The surface this nanobody covers is a helical patch on a bacterial coiled coil domain-containing protein, formed mainly by stretches near the two ends of the chain. It is rich in lysine and arginine, with leucines, alanines, a methionine and a few acidic residues among them. The structures and binding effects described here may be plausible, but all are computed and none is measured.

Target sequence: MALTRADLDKLVQDLKQRRDELRVKMSLARAEARDEWEKLEQKWEELEAKLEAKADKLEDVAEETTENLEAALELAAEELKKGYARIRAML

Starting nanobody: QVQLQESGGGLVQAGGSLRLSCAASGSISSIDAAGWYRQAPGKQREFVAISVDEELTYAGSVKGRFTISRDNAKNTVYLQMNSLEPEDTAVYYCNVEEDFDEYWGQGTQVTVSA

Folding the sequences together gives this model.
Amino acid sequence: MALTRADLDKLVQDLKQRRDELRVKMSLARAEARDEWEKLEQKWEELEAKLEAKADKLEDVAEETTENLEAALELAAEELKKGYARIRAML
Amino acid sequence: QVQLQESGGGLVQAGGSLRLSCAASGSISSIDAAGWYRQAPGKQREFVAISVDEELTYAGSVKGRFTISRDNAKNTVYLQMNSLEPEDTAVYYCNVEEDFDEYWGQGTQVTVSA
């Protein structure tokens, strides 16, 4: 079941806040948590790229293409949410 | 909102086993992370195990002896504890994260005698 646009926007906003909170703690983190964090930072960059691609396609895309991009956004955001939960457990 | 109740603790001799249960009042299939922590007398609470989706992570001191699992049909998280040692004596707490909020159980006592 896909999230609404408002729900997806809220999820991304909450992820940004959680990322900011965890980033502050990473300077004291053990190597295992730092390695995991670096992987999540790469996934965060991919999420930002997908958000930019969605914004660029708003006016000229087929409905099917927009739905695929939104599904990819939702999966990327959920993956980050799970990753941040693991990082928090390690700290 | 999720409410958690632990059970299954007790007194056991070293080398023994216990299975802890954590019953959740909501659906744990929508829960982002479920885990176990413990607090020994006079010590800070410490991480034991966490399940994030299909990924399981354990503290080094319990790896190979403890197993975390979930039963979504029963809304229950388990901790199977084998080869128990006196150093495992603690109050064990269930923890769940849902939508960036954390929930904690009240804890269950595990005592391992020499």

Numbering runs sequentially along each chain and follows no antibody scheme. Each candidate is made from the baseline, meaning the best design so far, and compared with it.

The first candidate has leucine in place of Phe100, in the binder's CDR3. The phenylalanine lies against target Leu11, Asp14, Leu15, Arg18 and Lys81, and its backbone hydrogen bonds to Arg18. With leucine introduced, the predicted affinity for the target falls, and the starting design remains the baseline. The mutant cannot be placed reliably on the target. Leucine is still hydrophobic, so the likely loss is the broad, flat ring, which can cover both the target's leucines and the carbon stems of its charged residues.

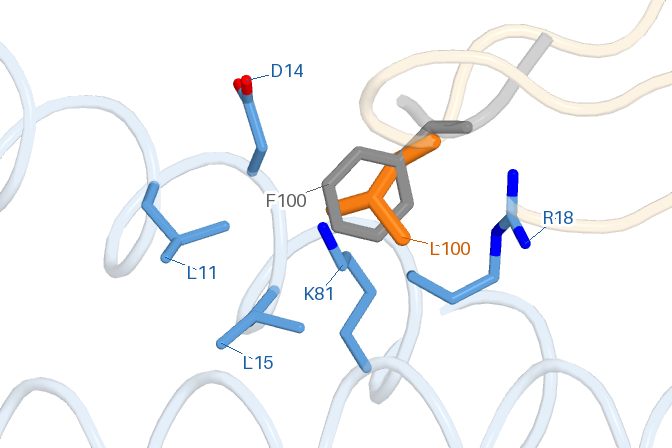
Leucine in place of binder Phe100 near target Leu11, Asp14, Leu15, Arg18 and Lys81, with the old side chain gray, the new one orange and target residues blue. Only one of the repeated predictions is pictured each time, with dashes for its possible hydrogen bonds; the text follows the consensus of the predictions, so the two can differ.

Next is aspartate in place of Glu55, a CDR2 residue that forms a salt bridge with target Arg86. The predicted change in binding is essentially none, so the baseline stays. Aspartate makes the same salt bridge, which suggests that this pairing has enough play to accept an acid shorter by one methylene group.

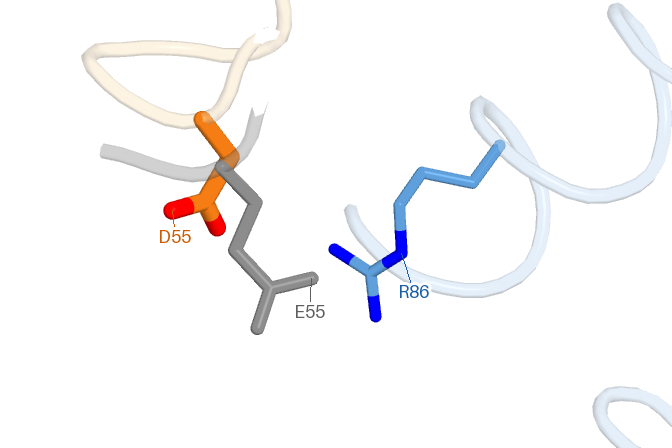
Aspartate in place of binder Glu55, beside target Arg86.

Back in CDR3, aspartate goes in place of Phe100, whose ring rests on the target patch around Leu11 and Leu15. The sequence containing this mutation is predicted to bind more loosely and is dropped. No dependable bound arrangement emerges. Although target Arg18 and Lys81 offer positive charge nearby, a small carboxylate is probably a poor trade for the nonpolar contact.

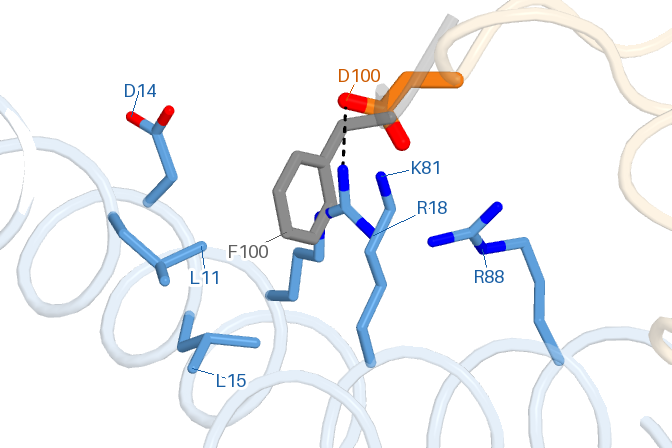
Aspartate in place of binder Phe100, with target Leu11, Asp14, Leu15, Arg18, Lys81 and Arg88.

One position earlier in the loop, a candidate has tyrosine in place of Asp99, which only grazes target Lys81. Basically, this mutation pushes predicted binding upward, and Tyr99 joins the baseline. The tyrosine settles against target Leu11 and Asp14 and hydrogen bonds to Asp14. The gain plausibly comes from a nearly idle position acquiring both a ring for packing and a hydroxyl that can donate to a carboxylate.

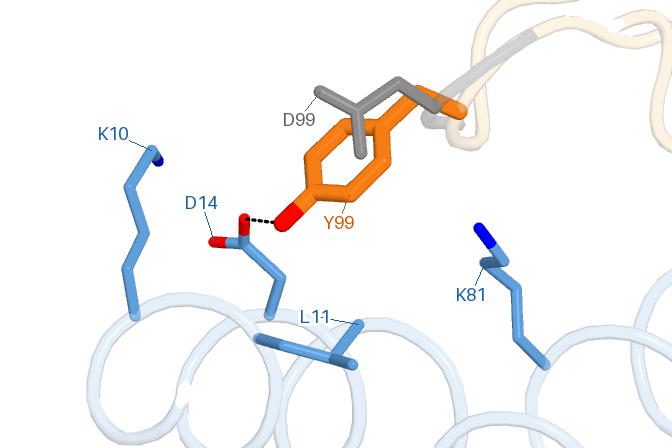
Tyrosine in place of binder Asp99, with target Lys10, Leu11, Asp14 and Lys81.

In CDR1, isoleucine goes in place of Ala33, which makes light contact with target Ala85. With isoleucine introduced, the computed affinity falls, so alanine stays. The modelled complex is too uncertain to give new contacts. A reasonable guess is that there is too little room against the target helix for a bulky, branched side chain.

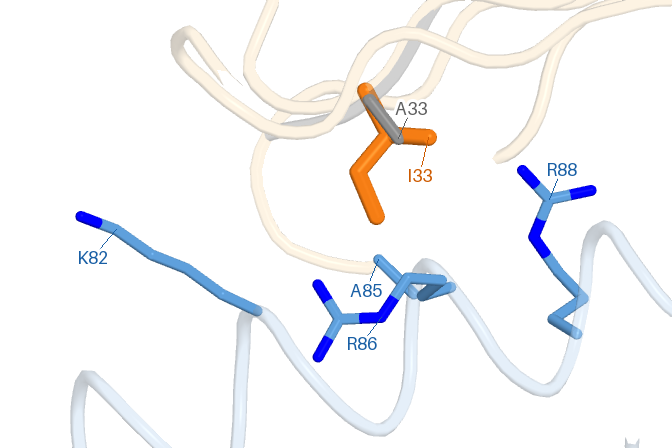
Isoleucine in place of binder Ala33, overlaid on the baseline's pose, with target Lys82, Ala85, Arg86 and Arg88.

Now take aspartate in place of Glu97. This CDR3 glutamate forms salt bridges with target Arg18 and Arg88 and leans on Ala85 and Arg88. The predicted change in binding is a large decrease, and Glu97 is retained. The variant has no trustworthy position on the target. Since the charge is unchanged, reach is the likely issue: glutamate links arginines from opposite ends of the target chain, and aspartate may be too short to do so.

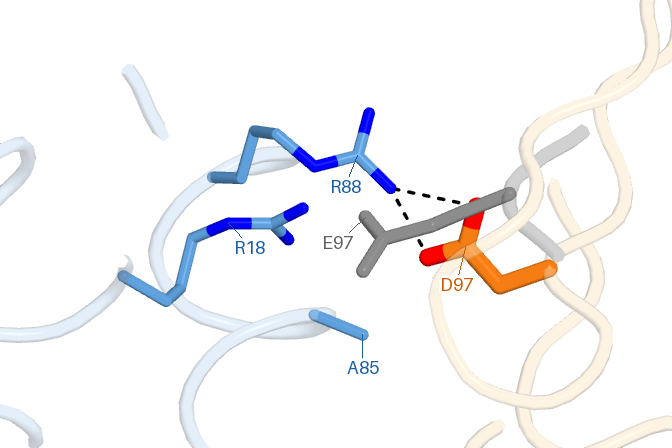
Aspartate in place of binder Glu97, with target Arg18, Ala85 and Arg88.

Another candidate has glycine in place of Asp53, a CDR2 residue that touches target Lys82 and pairs with its charge. The sequence containing glycine is predicted to bind about as tightly as the baseline, which is kept. Position 53 loses any lasting contact, while binder Val52 picks up one with target Ala85. Either the salt bridge is worth little, as is common for exposed ones, or the new packing offsets its loss.

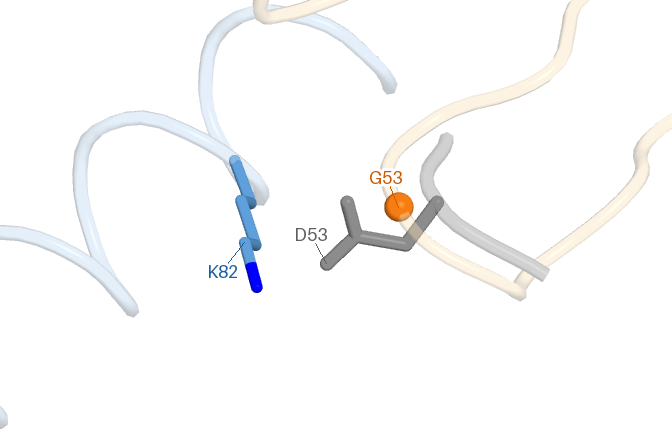
Glycine in place of binder Asp53, beside target Lys82.

Then comes glutamine in place of Glu102, in CDR3. In the current baseline, this glutamate forms salt bridges with target Arg18 and Arg88 and lies along Arg88. Basically, the mutation leaves predicted binding where it is, and it is not adopted. Glutamine still lies along Arg88, but the salt bridges go, as does a hydrogen bond from binder Asn95 to that arginine. The charge here seems dispensable, perhaps because binder Glu97 already serves the same arginines.

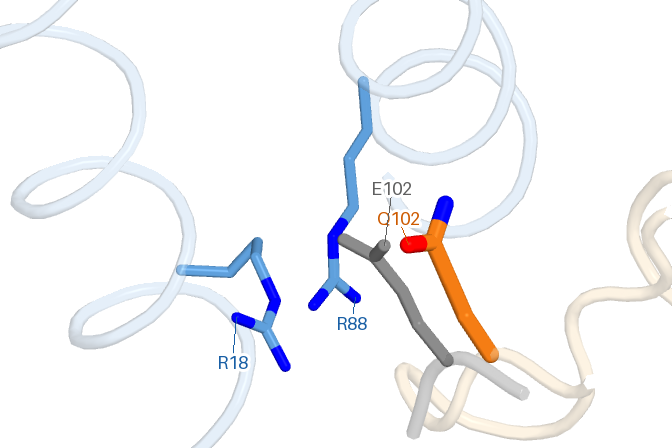
Glutamine in place of binder Glu102, with target Arg18 and Arg88.

The next mutation is tryptophan in place of Glu97, the binder acid that sits over target Ala85 and pairs with Arg18 and Arg88. With tryptophan introduced, the predicted affinity falls sharply, and the baseline is unchanged. No convincing complex is found. An indole can stack on arginine, but here it removes the negative charge and adds considerable bulk, and either could be responsible.

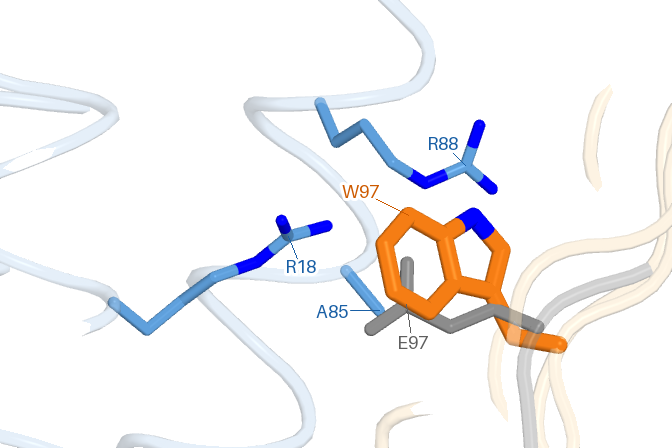
Tryptophan in place of binder Glu97, overlaid on the baseline's pose, with target Arg18, Ala85 and Arg88.

Also in CDR3, glutamate goes in place of Asp101, which has no consistent contact with the target. The predicted change in binding is an increase, so Glu101 is carried forward alongside Tyr99. The glutamate makes no consistent contact either. The only new feature is that binder Glu55 comes close to target Glu36, a meeting of like charges that would not normally help. The contacts do not explain this gain.

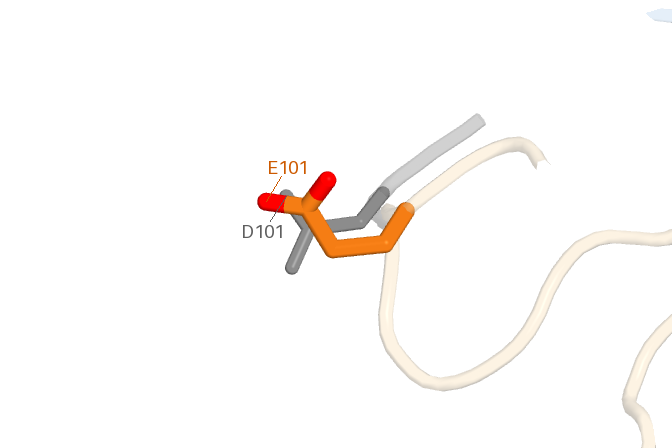
Glutamate in place of binder Asp101, with no target residue near enough to be drawn.

Consider now tyrosine in place of Phe100, the binder ring that contacts target Leu11, Asp14, Leu15, Arg18 and Lys81. The sequence containing this tyrosine is predicted to bind far more loosely, so phenylalanine stays. Where the variant sits is unclear. The only chemical difference is a hydroxyl, which may not fit or may be buried without a good hydrogen bond partner. Being aromatic is apparently not enough at this position.

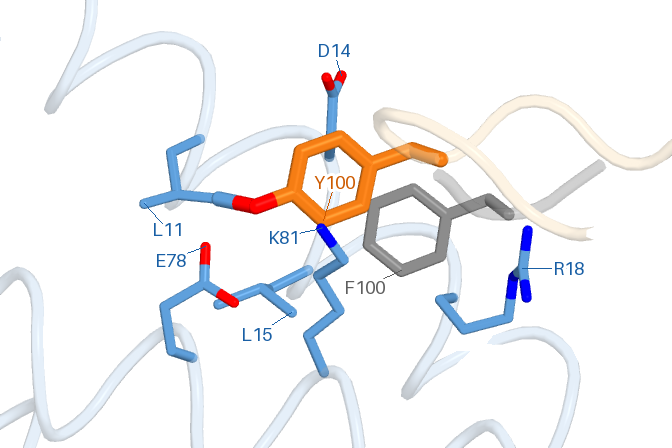
Tyrosine in place of binder Phe100, with target Leu11, Asp14, Leu15, Arg18, Glu78 and Lys81.

Valine in place of Phe100 alters the same binder contact with target Leu11, Leu15 and their charged neighbours. Basically, valine pushes predicted binding steeply downward and is discarded. Again the bound geometry is unresolved. Valine is short and branches close to the backbone, so it probably cannot span the surface that the ring covers, in line with the leucine result.

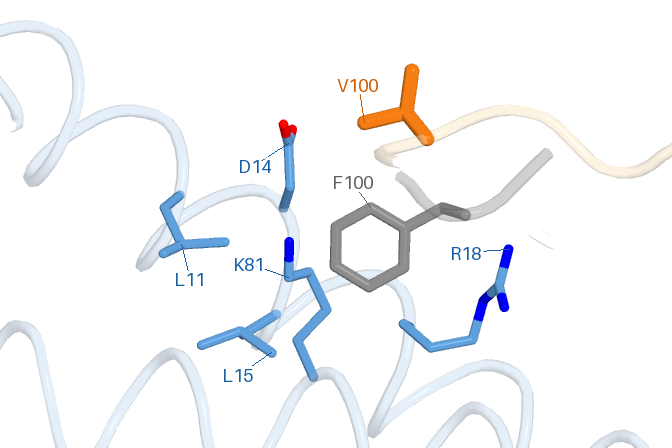
Valine in place of binder Phe100, overlaid on the baseline's pose, with target Leu11, Asp14, Leu15, Arg18 and Lys81.

Next door in CDR3 is phenylalanine in place of Tyr99. The tyrosine now rests on target Leu11, Asp14 and Lys81 and hydrogen bonds to Asp14. With phenylalanine introduced, the modelled affinity falls a long way, and Tyr99 is kept. There is no reliable structure to read contacts from, but only the hydroxyl has been removed, which points to the bond with Asp14 as an important part of what tyrosine offers.

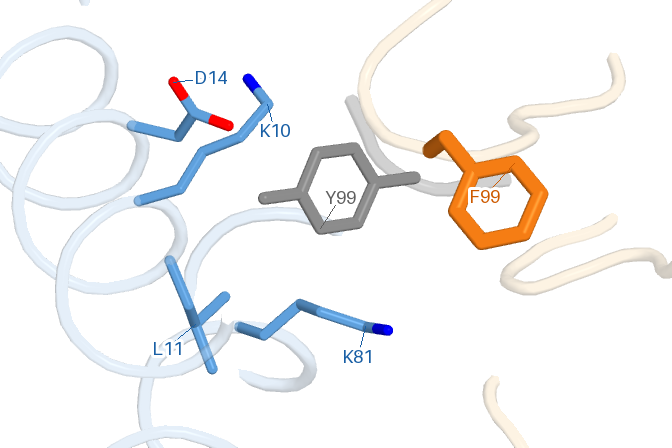
Phenylalanine in place of binder Tyr99, with target Lys10, Leu11, Asp14 and Lys81.

A further candidate has alanine in place of Tyr99, leaving a methyl group where the phenol meets target Leu11, Asp14 and Lys81. The computed change in binding is a large decrease, so the baseline holds. Alanine keeps no regular contact with the target. Taken with the aspartate and phenylalanine versions, this suggests that the position needs a hydrogen bond donor held out on a long side chain.

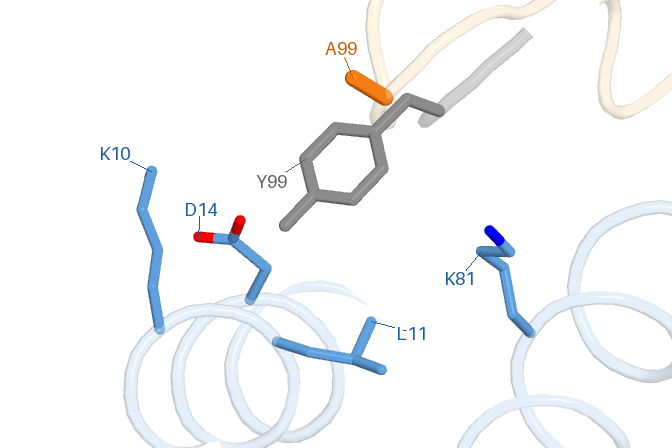
Alanine in place of binder Tyr99, with target Lys10, Leu11, Asp14 and Lys81.

Over in CDR2, valine goes in place of Ile50, which sits against target Ala89. The sequence containing valine is predicted to bind more tightly and becomes the baseline. Valine keeps the Ala89 contact, and binder Thr57 gains a hydrogen bond to target Arg86. The smaller side chain may let this part of the nanobody settle more comfortably onto the helix.

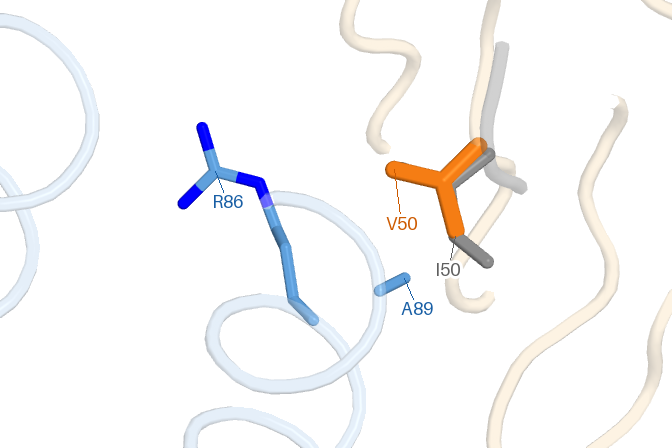
Valine in place of binder Ile50, with target Arg86 and Ala89.

In the same loop, proline goes in place of Asp53, the salt bridge partner of target Lys82. Basically, proline moves predicted binding in neither direction and is not taken up. It still touches Lys82, with a backbone hydrogen bond replacing the salt bridge, while binder Tyr99 loses its contact with target Lys81. Since flexible glycine and rigid proline are both tolerated, the acid at position 53 appears optional.

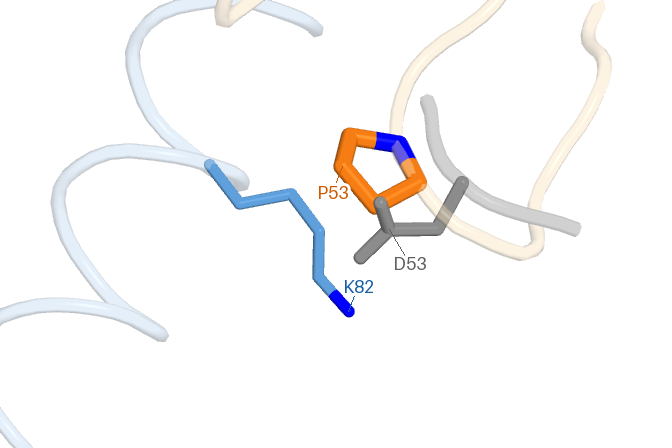
Proline in place of binder Asp53, beside target Lys82.

The best design overall has valine in place of Ile50, tyrosine in place of Asp99 and glutamate in place of Asp101. It is predicted to bind far better than the starting nanobody, though confidence in its modelled interface is only moderate.

Final sequence: QVQLQESGGGLVQAGGSLRLSCAASGSISSIDAAGWYRQAPGKQREFVAVSVDEELTYAGSVKGRFTISRDNAKNTVYLQMNSLEPEDTAVYYCNVEEYFEEYWGQGTQVTVSA

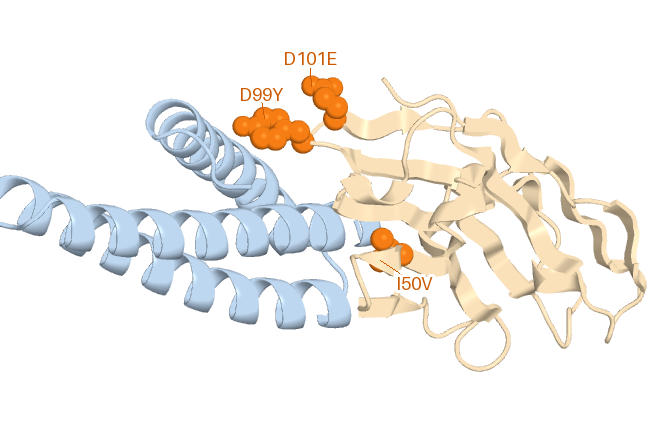
The whole final complex, with the target pale blue, the binder pale orange and the side chains that differ from the start as orange spheres.

For this target, the predictions favor a binder anchored through CDR3. That means phenylalanine at 100 to cover target Leu11 and Leu15, tyrosine at 99 to hydrogen bond with target Asp14, and glutamate at 97 to reach target Arg18 and Arg88. They also favor small nonpolar side chains opposite the target's alanines, with binder Ala33 facing Ala85 and binder Val50 facing Ala89. Glutamate is preferred to aspartate at 101, for no evident structural reason. Binder framework residues Tyr37 and Phe47 also meet the target around Ala89, and binder Asp32 pairs with target Lys81, but no candidate tests them.

The other salt bridges tested look more forgiving: binder positions 53 and 102 can each give up their charge, and 55 accepts either acid. What the predictions advise against is extra bulk at 33, a shorter acid or a large aromatic at 97, and any of the replacements tried for Tyr99 and Phe100. That includes exchanging tyrosine and phenylalanine, because the same hydroxyl is favored at 99 and disfavored at 100.